The target is an N-acetyltransferase domain-containing protein from Bacteroidales, and the sequence shown may be only one domain of it. Enzymes of this family typically transfer an acetyl group from acetyl-CoA to another molecule.

Target sequence: MIRQVELQDAKAITNIYNEYVLQSVATFDTEPVLEEEMRTRIAEISSRFPYFVYEENQEITGYCYAHTWKERSAYRYTLETTVYLSPGHTGKGIGMLLMKKLIGACRENGYRALIACITEGNEASNILHEKLGFKQVSHFKKVGLKFDRWLDVADYELLLTPTCD

The binder is a nanobody, a single small antibody domain that usually grips its target through three loops, CDR1, CDR2 and CDR3. Residues in both chains are numbered sequentially along the sequences shown.

Starting binder sequence: QVQLQESGGGLVQPGGSLTLSCAASGYTSDIAFMGWFRQAPGKENEGVAAIYVKRNYTTYADSVKGRFTISRDNAKDTVYLRMNSLKPEDTAIYYCASIQKDRSSGLWYRYWGQGTQVTVSS

Predicted starting complex, target first:
Amino acid sequence: MIRQVELQDAKAITNIYNEYVLQSVATFDTEPVLEEEMRTRIAEISSRFPYFVYEENQEITGYCYAHTWKERSAYRYTLETTVYLSPGHTGKGIGMLLMKKLIGACRENGYRALIACITEGNEASNILHEKLGFKQVSHFKKVGLKFDRWLDVADYELLLTPTCD
Amino acid sequence: QVQLQESGGGLVQPGGSLTLSCAASGYTSDIAFMGWFRQAPGKENEGVAAIYVKRNYTTYADSVKGRFTISRDNAKDTVYLRMNSLKPEDTAIYYCASIQKDRSSGLWYRYWGQGTQVTVSS
Repeated sequence: MIRQVELQDAKAITNIYNEYVLQSVATFDTEPVLEEEMRTRIAEISSRFPYFVYEENQEITGYCYAHTWKERSAYRYTLETTVYLSPGHTGKGIGMLLMKKLIGACRENGYRALIACITEGNEASNILHEKLGFKQVSHFKKVGLKFDRWLDVADYELLLTPTCD
Repeated sequence: QVQLQESGGGLVQPGGSLTLSCAASGYTSDIAFMGWFRQAPGKENEGVAAIYVKRNYTTYADSVKGRFTISRDNAKDTVYLRMNSLKPEDTAIYYCASIQKDRSSGLWYRYWGQGTQVTVSS
């Protein structure tokens, strides 16, 4: 079901991501990413941060990861999170399972906050993050341009409770 | 910026061998990928072999598996493509490429060399 990413997953992850690049505003990339570039990103991110895939019947239908939110040292305990699902597999609870696994791994590794950046109109993502306990903490108006549309972005924040014994 | 310089191309008979090299210079400390691509006349650019540096993970096109070997000299930021059992269909311009993330901007950059010609013919 959910497992750690492997570099051979790059083709499947690239195909999922590029569908959103070409058909949506969920990412502000405007050009498709090449498979070797995606594999490079996977290799670099997963060497430092949690990166999971949802696999069923040898098919990857979703993925999630965390990465650096901001580079200055004081931000080192705050990560940005990302989740994508194959378009034919939305609405099946896969995003919830992936994000719960990711949040748990981030908490176990000592991180204190997670940030999700969500483009306007992505109601499914808004609902998912709210169910996970994220709260909207910002609204930036007209900060991105894609498909000749100026787009708003909202940041959602989840504060992680330290593990107590 | 990173600059890539290929060398080692040339004319070789079928069945022969050739070793290409690609030296990286400039801001090379964050290189995450080095690899070889080729473009034959009238054909699209195709990946040949690559190294994903942090994982020491290599890939090969099916058409070259068992004949080509990619290796990297970490100390010199140089990648090599040892090509054995060369065939006429291996004739192409071979390009070196690198990929890295710029730490200050967070953007991913791909750099290309100028290309080196490999010709396999009788």

In the starting model, the nanobody sits on a mostly helical patch of the target, running from Leu7 and Gln8 through Glu36, Arg39 and Thr40 to Glu44 and Ser47. Phe33 in CDR1 and Phe37 in the framework lie against Glu36. CDR2 supplies Tyr52, Lys54, Arg55 and Tyr57, and CDR3 adds Ile99 and Trp108. The patch is rich in acidic residues, and Lys54 forms a salt bridge with one of them, Glu44.

Both the structures and the verdicts here are computed, not measured: each statement about binding is a prediction drawn from a modelled interface. Each round makes one swap in the working design, the best version so far.

## Round 1: Y57N

What happens when the aromatic side chain at CDR2 position 57 gives way to a small polar one? Predicted affinity falls sharply, so the working design keeps its tyrosine. Tyr57 lies against the target's Leu7 and Arg39. With Asn57, the model can no longer place the binder with confidence, perhaps because asparagine has no ring to cover those two residues.

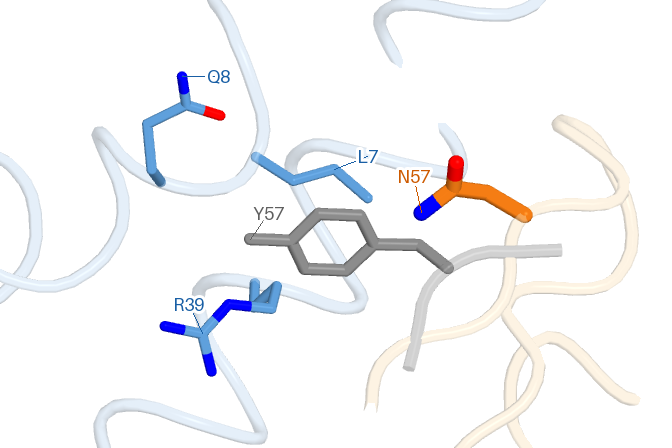
Close-up of Y57N, with the old side chain in gray, the new one in orange and the target's Leu7, Gln8 and Arg39 in blue. These views use one predicted model apiece and draw its polar contacts as dashes; the description keeps to bonds found in a majority of the models.

## Round 2: K54Y

Can a tyrosine stand in for a positively charged lysine at CDR2 position 54? Predicted affinity rises, and K54Y joins the working design. Lys54 touches the target's Glu44 and Ser47 and pairs its charge with Glu44. Tyr54 gives up that salt bridge but rests on Ala43 and Glu44. Elsewhere, the binder's Lys101 picks up a salt bridge with Glu44, while Ala32 loses its contact there. A likely reading is that the patch gains an aromatic surface without leaving Glu44's charge unanswered.

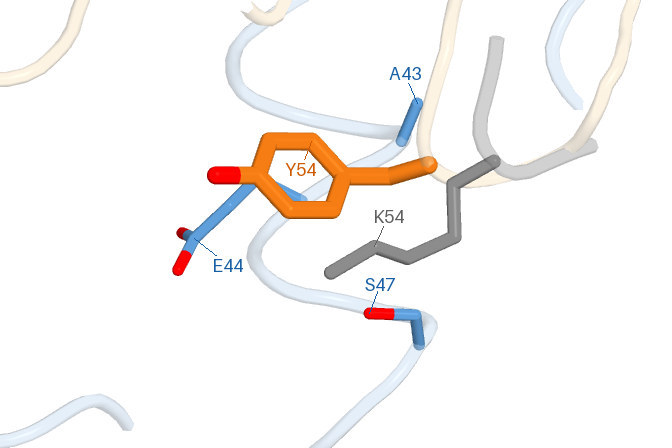
Close-up of K54Y, with the target's Ala43, Glu44 and Ser47.

## Round 3: R55N

Next door in CDR2, how does a short, neutral asparagine compare with a long, charged arginine? Predicted affinity drops steeply, and Arg55 stays. It reaches the target's Leu7 and Ala43 and hydrogen-bonds to Ser46. The Asn55 version yields no pose the model trusts. Asparagine can still hydrogen-bond, so the missing length may be what matters.

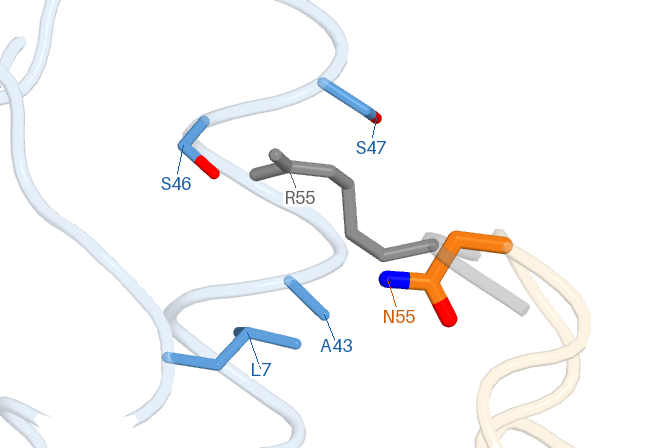
Close-up of R55N, with the target's Leu7, Ala43, Ser46 and Ser47.

## Round 4: F33I

At CDR1 position 33, will a branched greasy side chain do the work of an aromatic one? By prediction, affinity falls a long way, and the working design keeps Phe33. That phenylalanine packs against the target's Glu36 and Thr40, whereas the Ile33 model is too uncertain to show dependable contacts. Isoleucine is still hydrophobic, so the lost ring is a plausible cause.

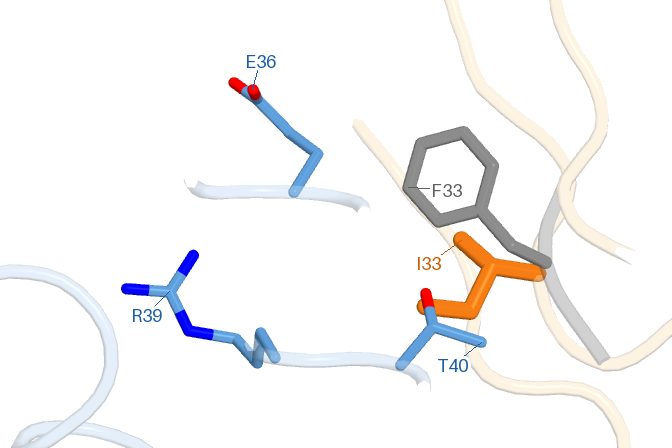
Close-up of F33I, with the variant laid onto the earlier design's pose beside the target's Glu36, Arg39 and Thr40.

## Round 5: R110N

In CDR3, what if the arginine at position 110 becomes a shorter, uncharged asparagine? Predicted affinity rises again, and R110N is carried forward alongside K54Y. In the design it replaces, Arg110 lies against the target's Leu34 and forms a salt bridge with Glu37. Asn110 keeps a link to Glu37, now a hydrogen bond. The contacts alone don't explain why trading a salt bridge for a hydrogen bond should help.

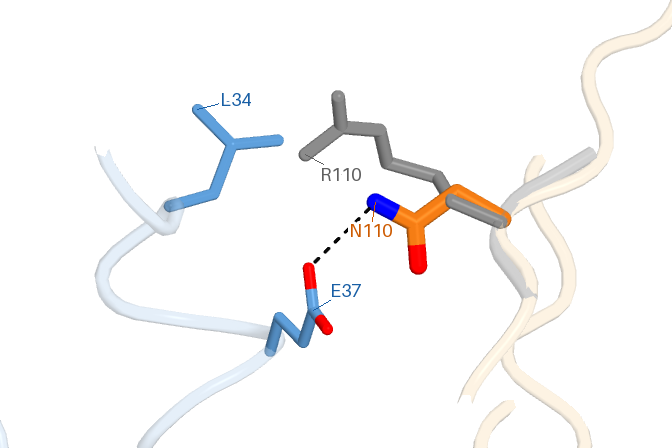
Close-up of R110N, with the target's Leu34 and Glu37.

## Round 6: Y57M

Back at position 57, is a long, flexible, greasy methionine a fair substitute for tyrosine? The predicted affinity falls sharply, so Tyr57 remains. Its contacts with the target's Leu7 and Arg39 have no reliable replacement, since the model finds no convincing placement for the Met57 version. Methionine offers bulk but no ring, and asparagine lacked one too, which hints that the aromatic group counts here.

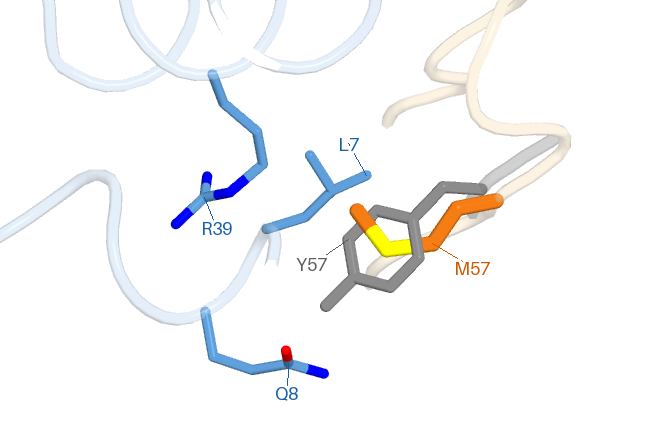
Close-up of Y57M, with the variant laid onto the earlier design's pose beside the target's Leu7, Gln8 and Arg39.

## Round 7: F33G

Suppose position 33 carries no side chain beyond a hydrogen: how much does the interface notice? A great deal, with a large fall in predicted affinity, and the swap is dropped. Phe33's contacts with the target's Glu36 and Thr40 depend on a side chain that glycine doesn't have. The resulting model is not one to read contacts from.

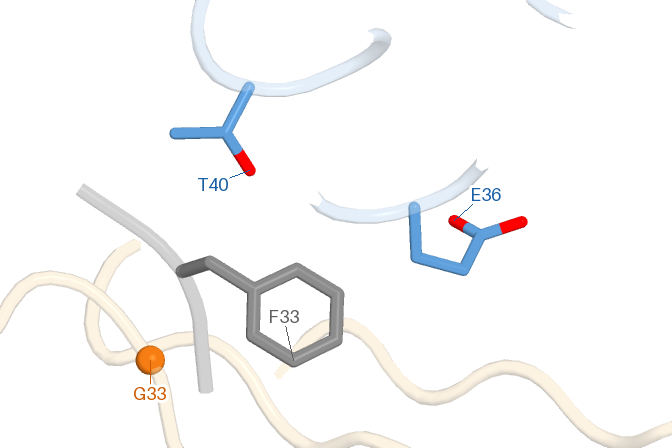
Close-up of F33G, with the target's Glu36 and Thr40.

## Round 8: F33V

Does valine, compact but hydrophobic, fare any differently at position 33? Here too predicted affinity falls steeply, and phenylalanine holds its place. Val33 leaves the model without a dependable pose in which to replace the packing on the target's Glu36 and Thr40. Being greasy seems not to be enough; valine is smaller than phenylalanine and has no ring.

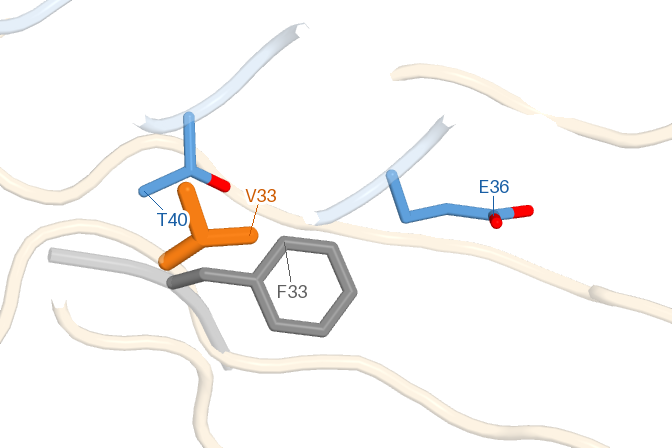
Close-up of F33V, with the variant laid onto the earlier design's pose beside the target's Glu36 and Thr40.

## Round 9: R55N again

R55N returns, this time with Tyr54 and Asn110 already in place. Does the new setting change the answer? It does not: predicted affinity again falls far, and Arg55 stays. The arginine still packs on the target's Leu7 and Ala43 and hydrogen-bonds to Ser46, and the Asn55 model is again too unsure to interpret. The shorter side chain probably cannot cover the same ground.

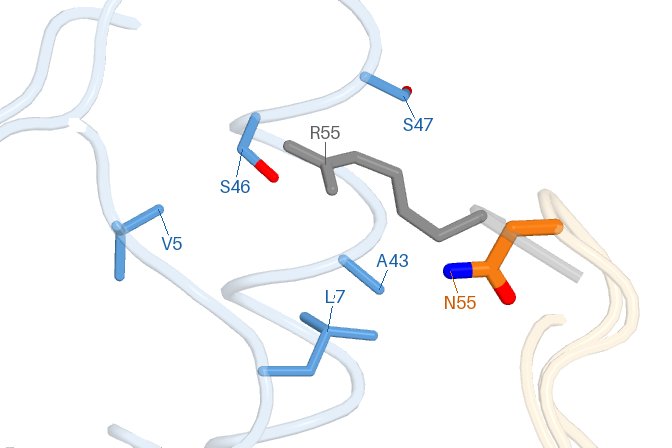
Close-up of R55N, with the variant laid onto the earlier design's pose beside the target's Val5, Leu7, Ala43, Ser46 and Ser47.

## Round 10: F33E

What does a negative charge do at position 33? Predicted affinity plunges, and the working design is unchanged. Phe33 lies against Glu36 and Thr40 of the target, so Glu33 would bring one acid towards another. Repulsion may add to the loss of the ring, though the model settles on no clear pose that would show it.

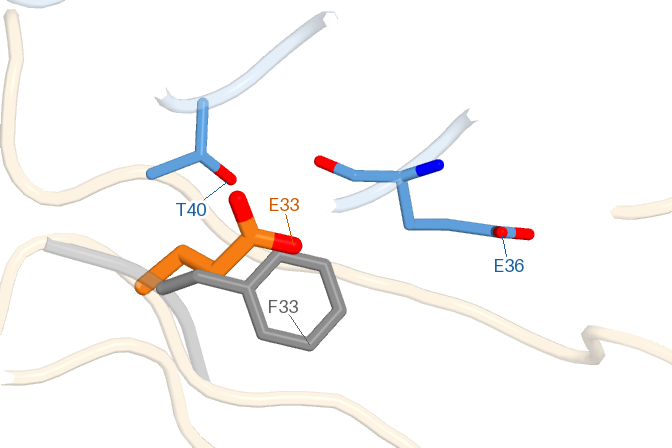
Close-up of F33E, with the variant laid onto the earlier design's pose beside the target's Glu36 and Thr40.

## Round 11: F33A

And alanine, a single methyl group at the same position? Predicted affinity falls, though less drastically than with the other swaps tried here, and Phe33 is kept. Ala33 has only a marginal contact with the target's Thr40 and none with Glu36. Neighbours shift as well: Tyr54 trades Glu44 for Leu7, Arg55 loses Leu7 and Ala43, Thr59 gains Arg39 and Trp108 gains Glu37. Lost bulk plausibly accounts for the fall, but the contacts don't say why alanine does less harm than larger isoleucine or valine.

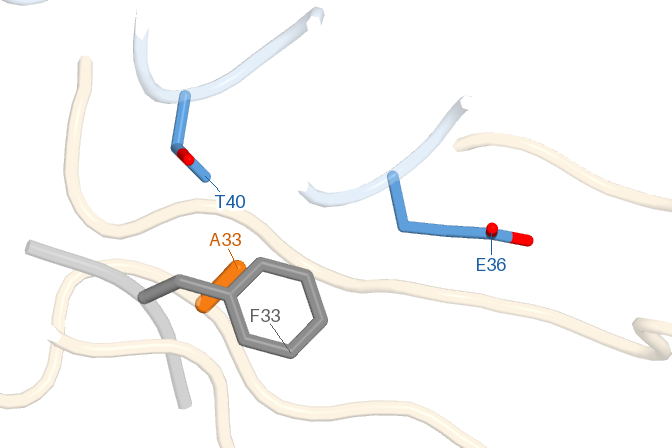
Close-up of F33A, with the target's Glu36 and Thr40.

## Round 12: Y52L

Can leucine replace the tyrosine at CDR2 position 52? Predicted affinity falls heavily, and Tyr52 stays. In the working design it packs on the target's Glu36, Arg39 and Thr40 and hydrogen-bonds to Arg39. Leucine has neither a ring nor a hydroxyl, so it cannot offer the same mix of packing and polarity. No trustworthy pose emerges for Leu52.

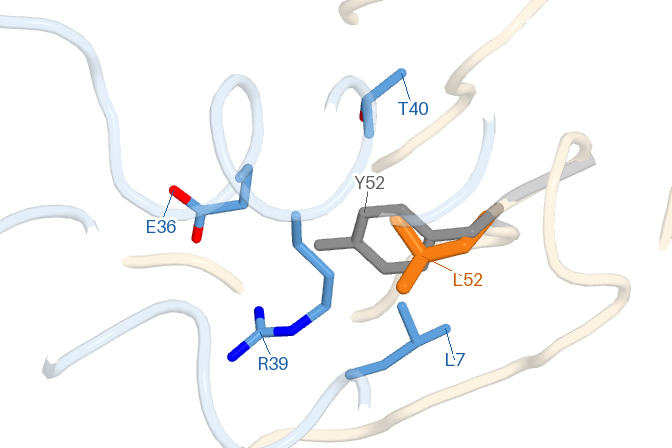
Close-up of Y52L, with the variant laid onto the earlier design's pose beside the target's Leu7, Glu36, Arg39 and Thr40.

## Round 13: N110L

With asparagine now at position 110, what does a greasy leucine of similar size do? It brings a severe drop in predicted affinity, and Asn110 is retained. Asn110 hydrogen-bonds to the target's Glu37, which leucine's side chain cannot do. That lost polar link is a reasonable suspect, although the Leu110 model is too uncertain to confirm it.

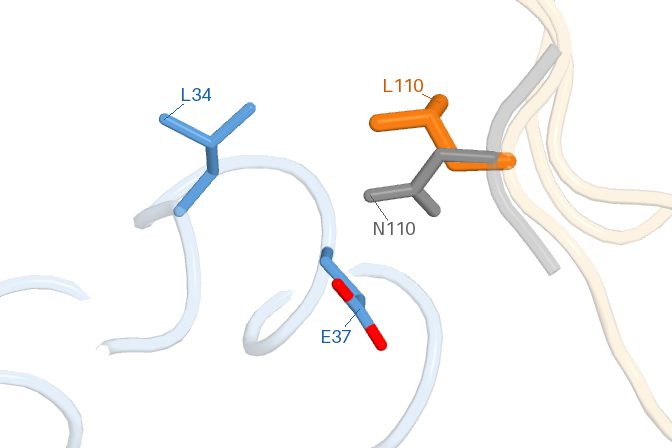
Close-up of N110L, with the variant laid onto the earlier design's pose beside the target's Leu34 and Glu37.

## Round 14: F33N

Would a small, neutral, polar side chain suit position 33? Predicted affinity falls sharply, leaving Phe33 in place. Asn33 gives no confident substitute for the packing on the target's Glu36 and Thr40. It avoids the charge of glutamate but, like every other replacement tried here, lacks the aromatic ring.

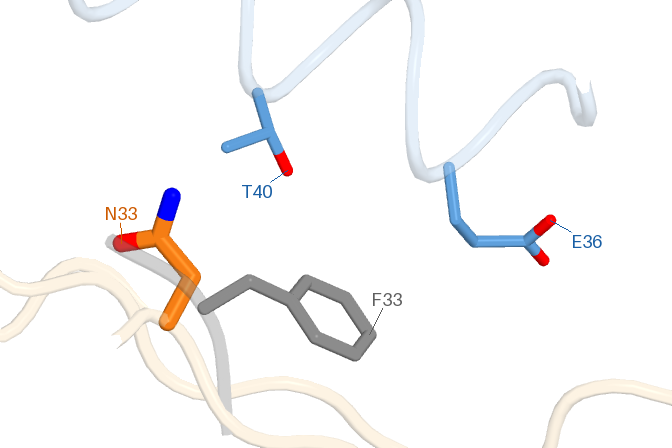
Close-up of F33N, with the variant laid onto the earlier design's pose beside the target's Glu36 and Thr40.

## Round 15: W108M

Finally CDR3's tryptophan: can methionine take over at position 108? The prediction is a large loss of affinity, and Trp108 stays. It spans the target's Thr40, Arg41 and Glu44, a broad footprint for one residue. Methionine is slimmer and not aromatic, which may be why the model finds no secure pose.

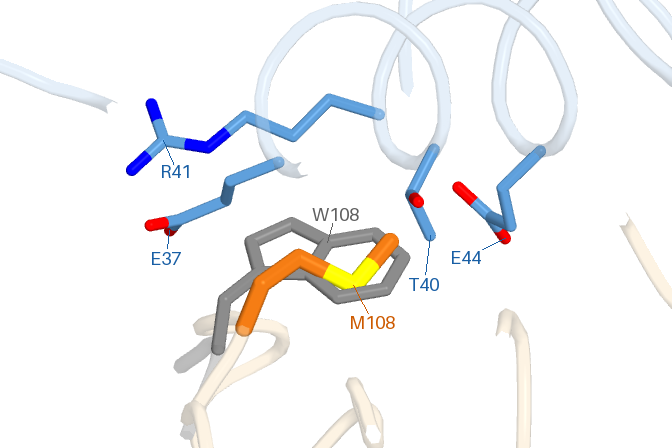
Close-up of W108M, with the variant laid onto the earlier design's pose beside the target's Glu37, Thr40, Arg41 and Glu44.

## The final design

The best design overall is the starting nanobody plus K54Y and R110N. Its predicted affinity is higher than the start's, and the modelled interface carries moderate confidence.

Final binder sequence: QVQLQESGGGLVQPGGSLTLSCAASGYTSDIAFMGWFRQAPGKENEGVAAIYVYRNYTTYADSVKGRFTISRDNAKDTVYLRMNSLKPEDTAIYYCASIQKDRSSGLWYNYWGQGTQVTVSS

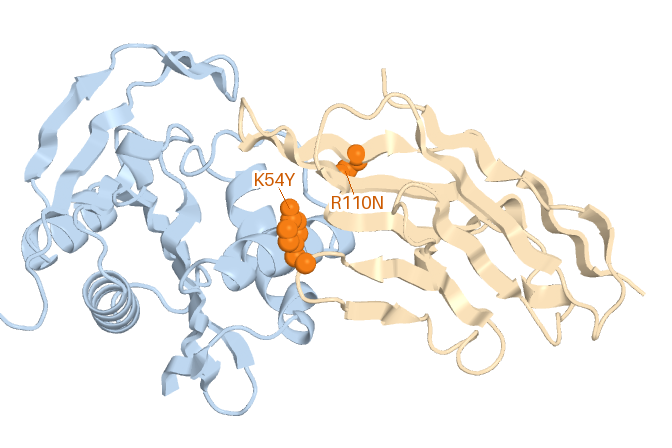
The whole final complex, with the target in pale blue, the binder in pale orange and the side chains that differ from the start as orange spheres.

## What this target wants from a binder

The predictions favor an aromatic framework around the target's helical patch. Position 33 wants phenylalanine: six replacements, whether greasy, polar, acidic or tiny, all lower predicted affinity. Tyrosine at 57 outperforms both asparagine and methionine. Tyrosine at 52 and tryptophan at 108 also look important, though each rests on a single swap.

Charge and polarity need more careful placing. Position 55 favors a long, basic arginine over asparagine, in two settings. At 54, tyrosine is preferred to lysine, in a model where Lys101 answers Glu44. At 110, polar asparagine does better than either arginine or leucine, for reasons the contacts only partly reveal.

What to avoid, then, is trimming the aromatic residues, swapping them for merely greasy ones, or placing an acid at 33 beside the target's Glu36. Phe37, Ile99 and Lys101 also touch the target in the final model, but no swap tests them, so their importance remains open.